Scientist: How can a small binder hold on to a helical surface that mixes oily side chains with acids and bases? Burying the oily ones pays, but stripping water from a charge is costly unless it finds a partner. Our target is TAC, a phage tail assembly chaperone protein from Lactobacillales, and the binder has 67 residues.

Target sequence: MMSNIFNNTLKSFKSDITGEERDYKVNNAVWIYMDSLFGMNQTEFDKELQNGSNAAMAKFTTSVMKANGLDVTYEEVMENTTPKSVVKFYNDFFDIAFQADLKEAAKKAKAALATRKAR

Starting binder: SIRKRMLLPFIIERLKIIVAKLDDDEIVEENLKKLAETLEELKRVGKEIPLSDDLKEAMKYMEEIIN

The predicted pose of the binder on its target:
């Protein structure tokens, strides 16, 4: 067990992709499982997404579930989800990981620029 | 489409970098131009796929920054 040097609160999202609502933490552990289970780093994943790979999104979904302590395989995910549901799961993750941060950064930049113009 | 959906992470990351540089007066005009160009790319993607409420709000703030 690492000493408790991390005091950050991780962001999370809710999803009913398994048939019941669960919280999923957004953290970097997803890339540990993407690598260990699928040999895929983030650059490779991004390329697969640009090619429209639903399989890559299902692997990402599996890795997020594993990072959140669920005992699941890629095959179980594929057998028990639809293409639309894994896309939605990825989008929900992405909204937390990136889009909320962009919103706050843009809000702050607007306020800072407005203050400078008022001078 | 799924293909347009996959462009979003790259566009969003570029927007984060650009917005972070708007506080540098020496390059703010260059970065405002980059912001406008990249925001148009995001708008084109948004015509083909639904965008989240958080992203729509971010776009609103960025439009206001440009004008």
């Amino acid at each position: 067990m690492m000493s408790n040097i991390f005091n950050n609160t991780l962001k999370s999202f809710k999803s009913d992709i398994t048939g019941e609502e669960r919280d999923y933490k957004v953290n970097n552990a997803v890339w540990i499982y993407m690598d260990s289970l699928f040999g895929m780093n983030q650059t490779e994943f991004d390329k697969e997404l640009q090619n429209g790979s639903n399989a890559a999104m299902a692997k990402f979904t599996t890795s997020v579930m594993k990072a959140n302590g669920l005992d699941v395989t890629y095959e179980e995910v594929m057998e028990n989800t639809t293409p639309k549901s894994v896309v939605k799961f990825y989008n929900d993750f992405f909204d937390i990981a990136f889009q909320a941060d962009l919103k706050e950064a843009a809000k702050k930049a607007k306020a800072a620029l407005a203050t400078r113009k008022a001078r | 489409s799924i293909r347009k959906r996959m462009l979003l992470p790259f566009i969003i990351e570029r927007l984060k970098i650009i917005v972070a540089k708007l506080d540098d007066d020496e390059i703010v005009e260059e970065n405002l131009k980059k912001l406008a160009e990249t925001l148009e790319e995001l708008k084109r993607v948004g015509k083909e796929i639904p965008l989240s409420d958080d992203l729509k709000e971010a776009m609103k703030y960025m439009e206001e920054i440009i004008n």

Colleague: Every structure here is a prediction, and every change in binding is a computer model's judgment rather than a measurement. The starting design has no reliable placement on the target. It is our first reference, the running best against which each trial is compared.

Scientist: The first trial is Ile2Val, in the binder's first helix. What happens?

Colleague: It scores level with the reference. Valine is one carbon smaller, and neither version settles into a credible pose, so we keep isoleucine.

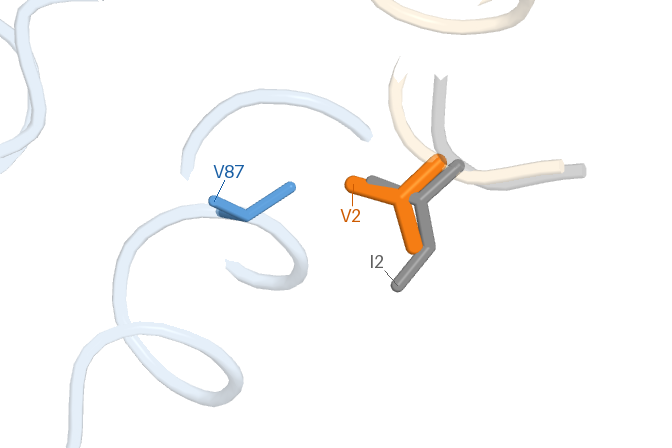
Ile2Val near target Val87, with the old side chain gray, the new one orange and target residues blue. Throughout, dashed lines are the polar contacts of just the one model drawn; the text counts only contacts that most of the models share.

Scientist: What about Phe10Tyr, Leu22Ile and Glu57Lys together?

Colleague: The modelled interaction gets weaker. These add a hydroxyl in the first helix, move a side-chain branch in a loop and reverse a charge in the third helix. With placement still uncertain, contacts cannot say which matters.

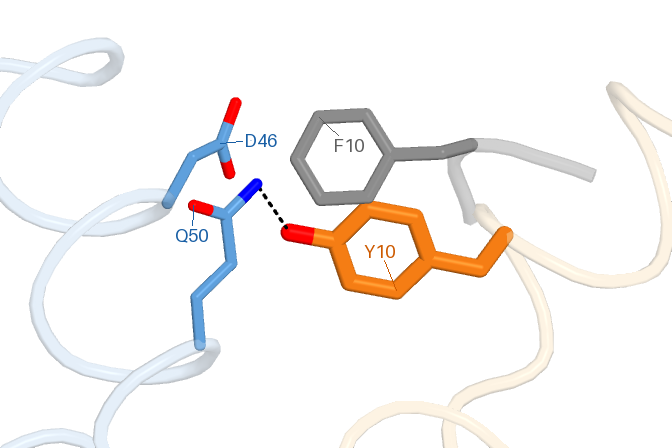
Phe10Tyr with target Asp46 and Gln50.

Scientist: And Asp25Glu, in the loop after the first helix?

Colleague: That is inferior by the score. The acid keeps its charge and gains a methylene, but there is no dependable pose to explain the drop.

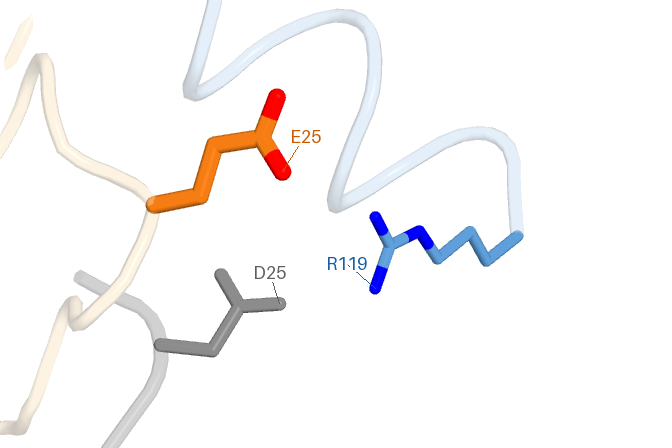
Asp25Glu with target Arg119.

Scientist: Next come Phe10Leu and Leu15Asp, both in the first helix.

Colleague: The pair scores below the reference. Aspartate puts a charge where an oily side chain was and is a poor helix former, though the unresolved pose leaves the cause open.

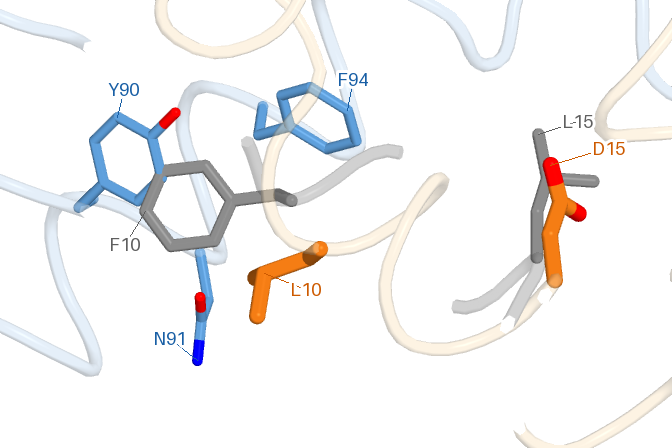
Phe10Leu and Leu15Asp with target Tyr90, Asn91 and Phe94.

Scientist: How do Ile12Asp, Glu13Gly and Ser52Leu fare?

Colleague: The modelled interaction weakens, again without a trustworthy pose. Aspartate and glycine side by side might loosen the first helix, but the loop edit at 52 could also contribute.

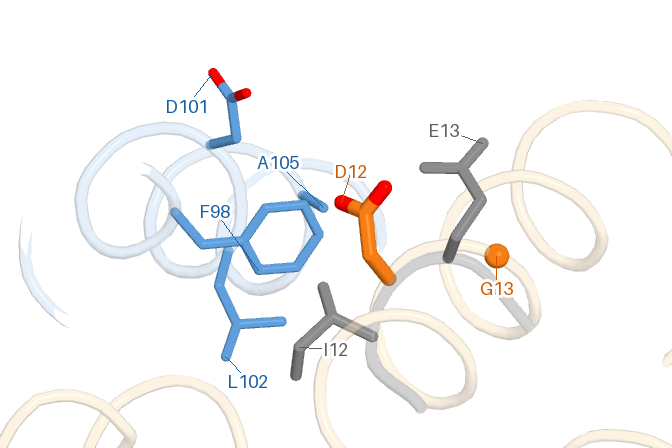
Ile12Asp and Glu13Gly with target Phe98, Asp101, Leu102 and Ala105.

Scientist: Suppose we combine Phe10Glu with Ile12Leu?

Colleague: By the score, that is inferior. An aromatic ring becomes an acid and a nearby oily side chain changes shape. The binder's position remains unclear, and I cannot separate the two effects.

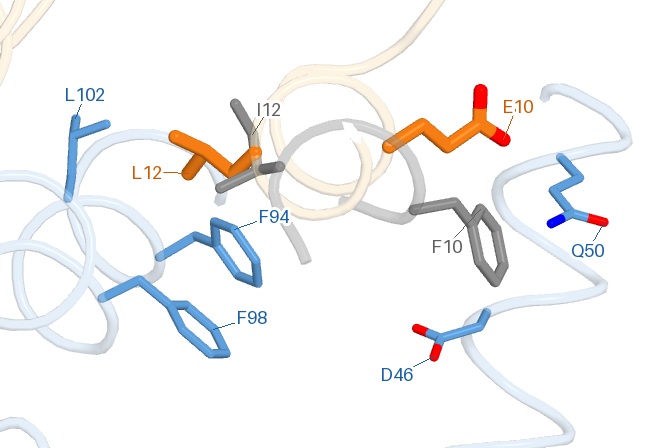
Ile12Leu and Phe10Glu with target Asp46, Gln50, Phe94, Phe98 and Leu102.

Scientist: What does Phe10Leu do alone?

Colleague: It scores about the same, so it is not kept, although a pose emerges with Leu10 against target Gln50. Since leucine is tolerated here, Leu15Asp is the likelier cause of that earlier pair's decline.

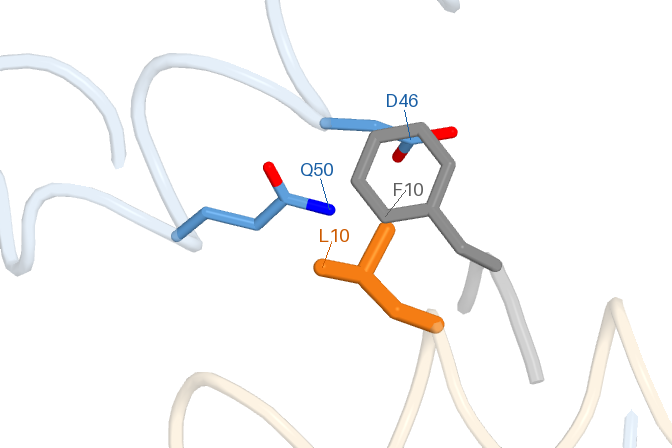
Phe10Leu with target Asp46 and Gln50.

Scientist: And Glu64Asp, in the third helix?

Colleague: The score is essentially unchanged. This variant also finds a pose, with the shorter acid forming a salt bridge to target Lys110. A plausible charge pair evidently need not bring a gain, and the starting design remains the reference.

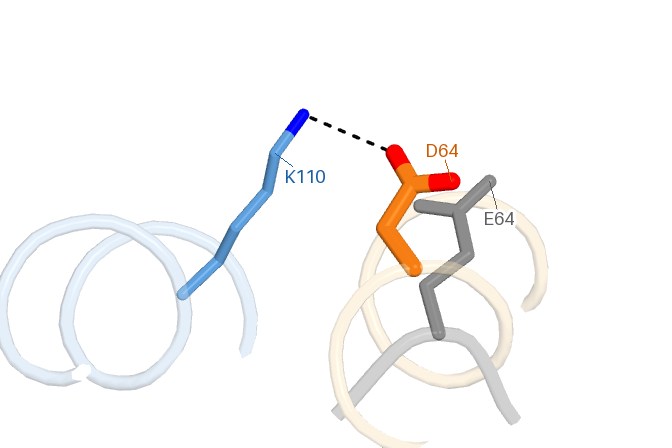
Glu64Asp with target Lys110.

Scientist: Now take Pro9Lys with Lys16Gln.

Colleague: This scores above the reference, and both edits carry forward. The binder now has a defined pose, yet neither new residue touches the target consistently. Proline lacks a backbone amide hydrogen and disrupts helices, so replacing it may let the first helix present its oily face properly. That is an inference, and Gln16 could share the credit.

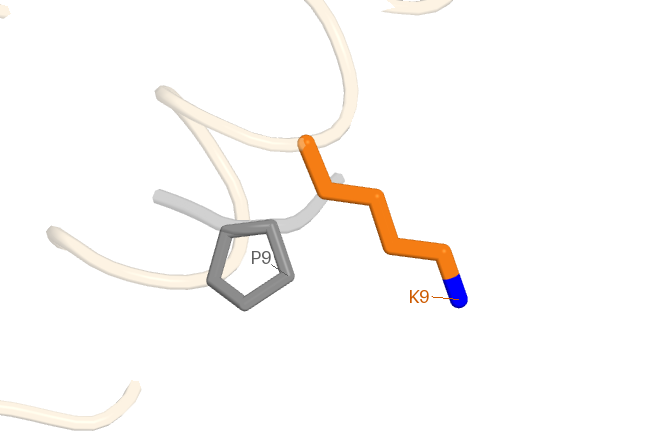
Pro9Lys, with no target residue close enough to be drawn.

Scientist: On that new reference, what do Asp54Glu and Glu57Ser do in the third helix?

Colleague: They make the modelled interaction weaker. Binder Asp54 pairs with target Lys11 and Lys103, and binder Glu57 with Lys103. Afterwards both positions still touch Lys103, but none of those salt bridges survives. The pose also shifts, taking binder Ile12 off target Asp101. Losing both acids' pairing may hurt, though the rearrangement clouds that reading.

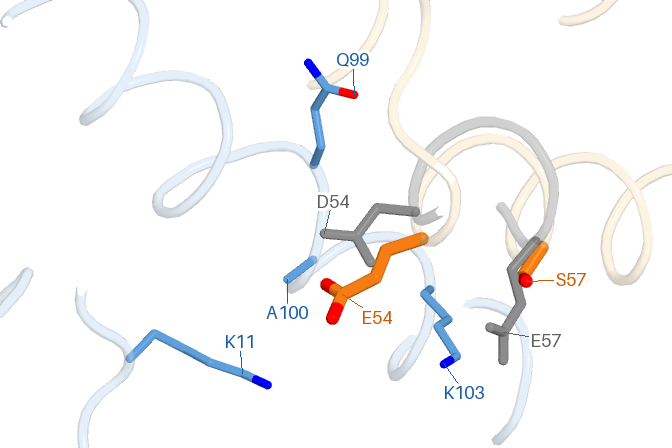
Asp54Glu and Glu57Ser with target Lys11, Gln99, Ala100 and Lys103.

Scientist: How about Leu22Lys, Asp54Tyr and Leu55Val?

Colleague: They score on a par with the reference and are left behind. Lys22 loses leucine's contact with target Leu113 but keeps the backbone hydrogen bond to Arg116. Tyr54 trades its salt bridges for packing against target Asp95, Phe98 and Gln99, while the shorter Val55 lets go of Gln99. Gains may offset losses, so the salt bridges at 54 do not look indispensable.

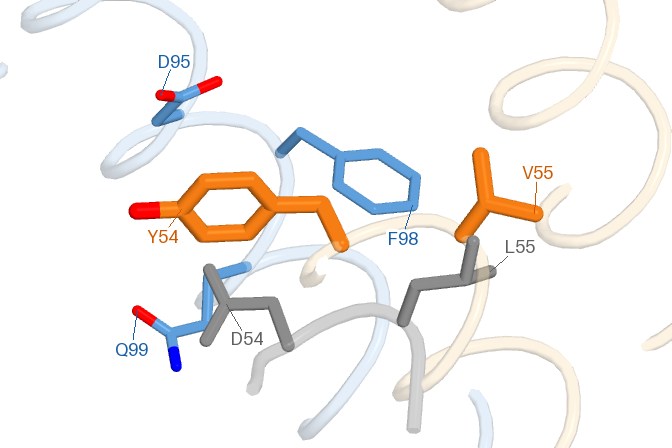
Asp54Tyr and Leu55Val with target Asp95, Phe98 and Gln99.

Scientist: What follows from Leu22Asp and Asp25Tyr in the loop?

Colleague: The variant is inferior by the score. Binder Leu22 lies against target Ala112, Leu113 and Arg116, with its backbone bonded to Arg116; aspartate retains only the Ala112 contact. Tyr25 merely grazes Arg116, where Asp25 makes a salt bridge. Together they nearly release that arginine, which plausibly explains the decline.

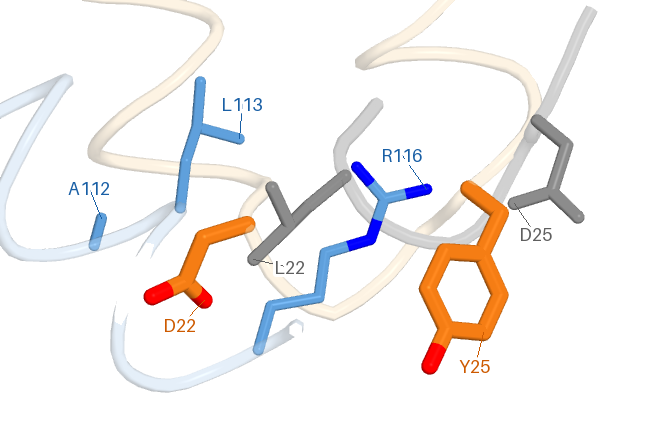
Leu22Asp and Asp25Tyr with target Ala112, Leu113 and Arg116.

Scientist: Does Arg3Lys matter?

Colleague: It makes no real difference to the score. This first-helix position stays positive and has no lasting target contact either way. We keep arginine.

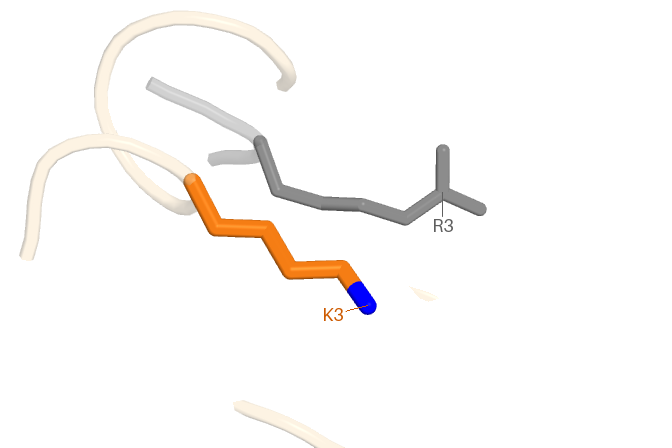
Arg3Lys, with no target residue near enough to show.

Scientist: Consider Lys4Tyr, Leu22Met and Met62Gly.

Colleague: The modelled interaction holds about steady, so the reference stands. Tyr4 gives up lysine's salt bridge to target Asp95, and Gly62, lacking a side chain, leaves target Leu102. Met22 preserves the Arg116 backbone bond and reaches Thr115. In the shifted pose, binder Ile2, Arg5 and Leu8 meet target Leu49, Asn91 and Phe94 respectively, perhaps compensating.

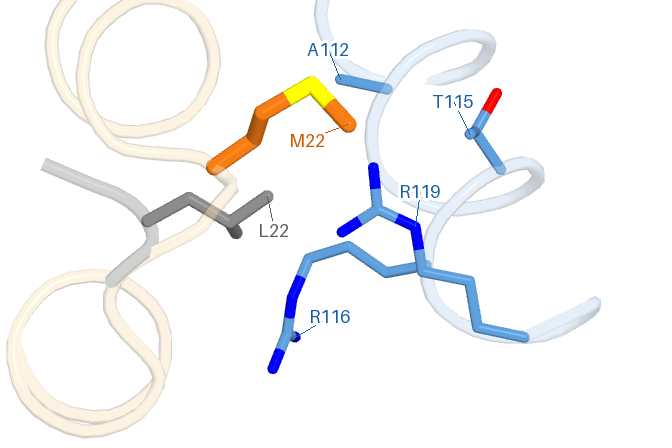
Leu22Met with target Ala112, Thr115, Arg116 and Arg119.

Scientist: And Ile12Arg, Leu22Gln and Asp25Asn?

Colleague: Another tie by the score, and none is kept. Binder Ile12 touches target Phe98, Asp101 and Leu102, whereas arginine touches only Phe98. Gln22 retains the backbone bond to target Arg116, and Asn25 replaces the salt bridge with a hydrogen bond. Compared with the Asp22 and Tyr25 variant, this suggests that keeping hold of Arg116 matters more than having a charge to do it.

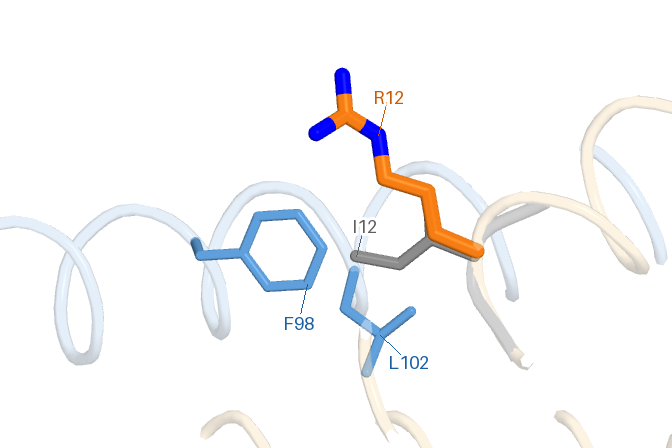
Ile12Arg with target Phe98 and Leu102.

Scientist: What about Tyr61Asp, in the third helix?

Colleague: It scores much like the reference, which stays. The tyrosine rests on target Ala106, Lys107 and Lys110. Aspartate loses Lys107 but forms a salt bridge with Lys110, apparently an even exchange of packing for charge pairing.

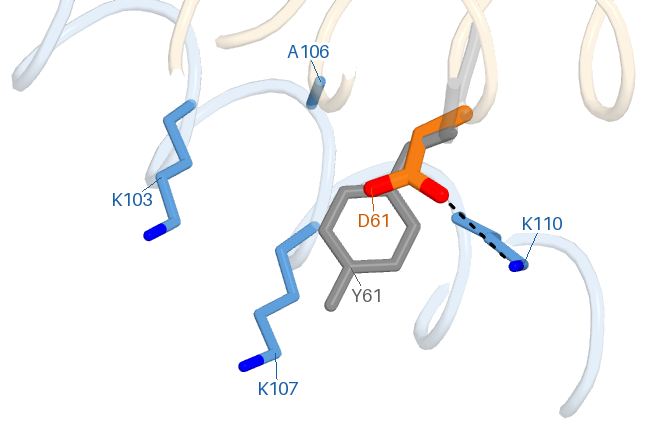
Tyr61Asp with target Lys103, Ala106, Lys107 and Lys110.

Scientist: And Leu51Phe, in the loop before that helix?

Colleague: The score hardly moves. Neither side chain engages the target steadily, so the larger ring has nothing evident to offer, and leucine remains.

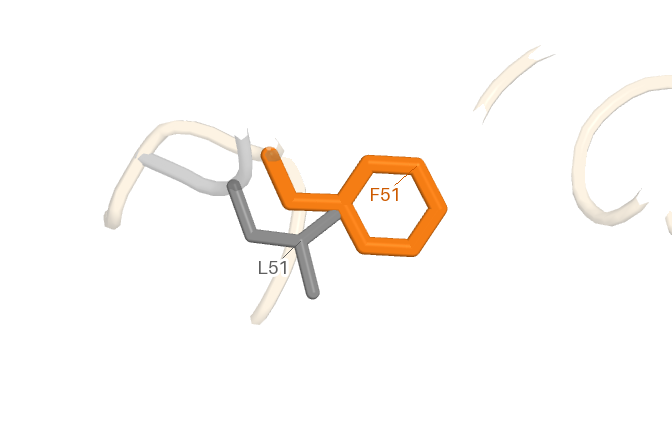
Leu51Phe, with no target residue within drawing range.

Scientist: What happens with Val28Tyr, Tyr61Asp and Ile65Val together?

Colleague: This scores far above the reference, and all three are kept. In the second helix, Tyr28 maintains valine's contact with target Arg116 and extends to Leu113. The smaller Val65 exchanges Leu113 for Ala106 while staying on Ala109 and Lys110. Asp61 only brushes Ala106 and Lys110.

The whole binder shifts, and its Ile2 settles against target Leu49, Met57 and Tyr90, although the salt bridge from binder Lys4 to Asp95 is lost. Smaller side chains on the third helix may allow a better overall seating. Tyr61Asp is neutral alone, so the gain seems to need one or both of its companions.

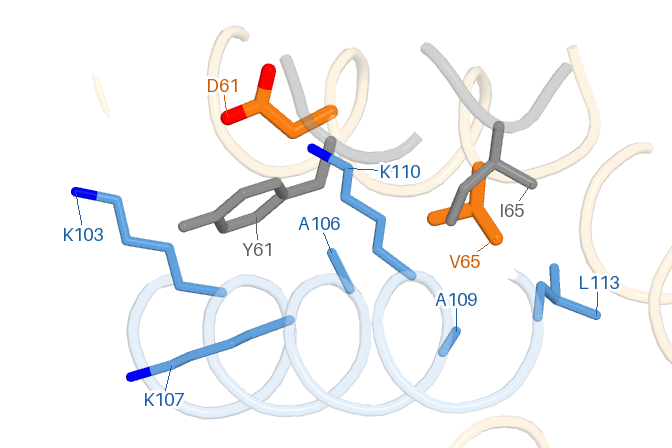
Ile65Val and Tyr61Asp with target Ala106, Ala109, Lys110 and Leu113.

Scientist: And Leu55Glu, early in the third helix?

Colleague: It is superior by the score and becomes the reference. Leucine touches target Asp95, Phe98 and Gln99; glutamate keeps the latter two and trades Asp95 for Leu102. Its methylenes can lie against oily residues while its charged tip may stay in water. Elsewhere, binder Arg5 and Leu8 gain target Phe94, and binder Lys9 moves from Phe98 to Asp46, though Ile2 loses Leu49 and Tyr28 loses Leu113. The benefit may therefore be partly indirect.

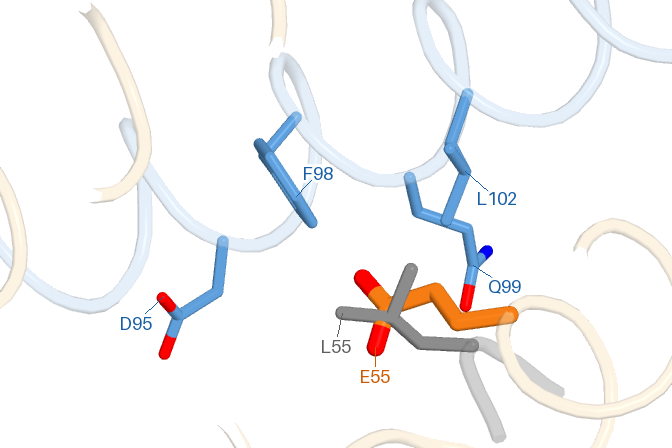
Leu55Glu with target Asp95, Phe98, Gln99 and Leu102.

Scientist: Which design comes out best overall?

Colleague: That last one, carrying Pro9Lys, Lys16Gln, Val28Tyr, Leu55Glu, Tyr61Asp and Ile65Val. It scores far above the start and has a confidently predicted interface.

Final binder: SIRKRMLLKFIIERLQIIVAKLDDDEIYEENLKKLAETLEELKRVGKEIPLSDDEKEAMKDMEEVIN

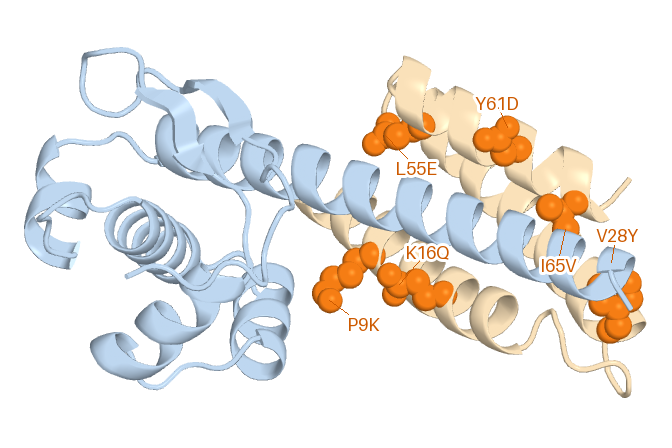
The whole final complex, target pale blue and binder pale orange, with side chains that differ from the start as orange spheres.

Scientist: So what does this target want from a binder?

Colleague: The predictions favor a long, oily contact strip with polar partners along its edges. Binder Ile2 covers target Met57, Val87 and Tyr90, and binder Met6 meets Leu49. Leu8, Ile12, Leu42 and Met62 gather around target Phe94, Phe98 and Leu102, joined by the stem of Glu55. Binder Leu15, Val19, Leu22 and the compact Val65 follow the alanine-rich stretch from target Ala105 to Leu113, and Tyr28 lies against Arg116.

At the edges, binder Arg5 and Lys9 pair with target Asp95 and Asp46. Binder Asp54 and Asp61 pair with target Lys103 and Lys110, and Asp25 with Arg116 and Arg119, while Ser52 hydrogen-bonds to Gln99. Many of these positions are never varied alone, so their individual worth is uncertain.

The predictions argue against aspartate at 15, and against combinations that release target Arg116 or remove both salt bridges to Lys103. Proline within the first helix is probably best avoided too. An extra salt bridge is no guarantee of a gain, and the favored edits appear to work largely through how the whole binder sits.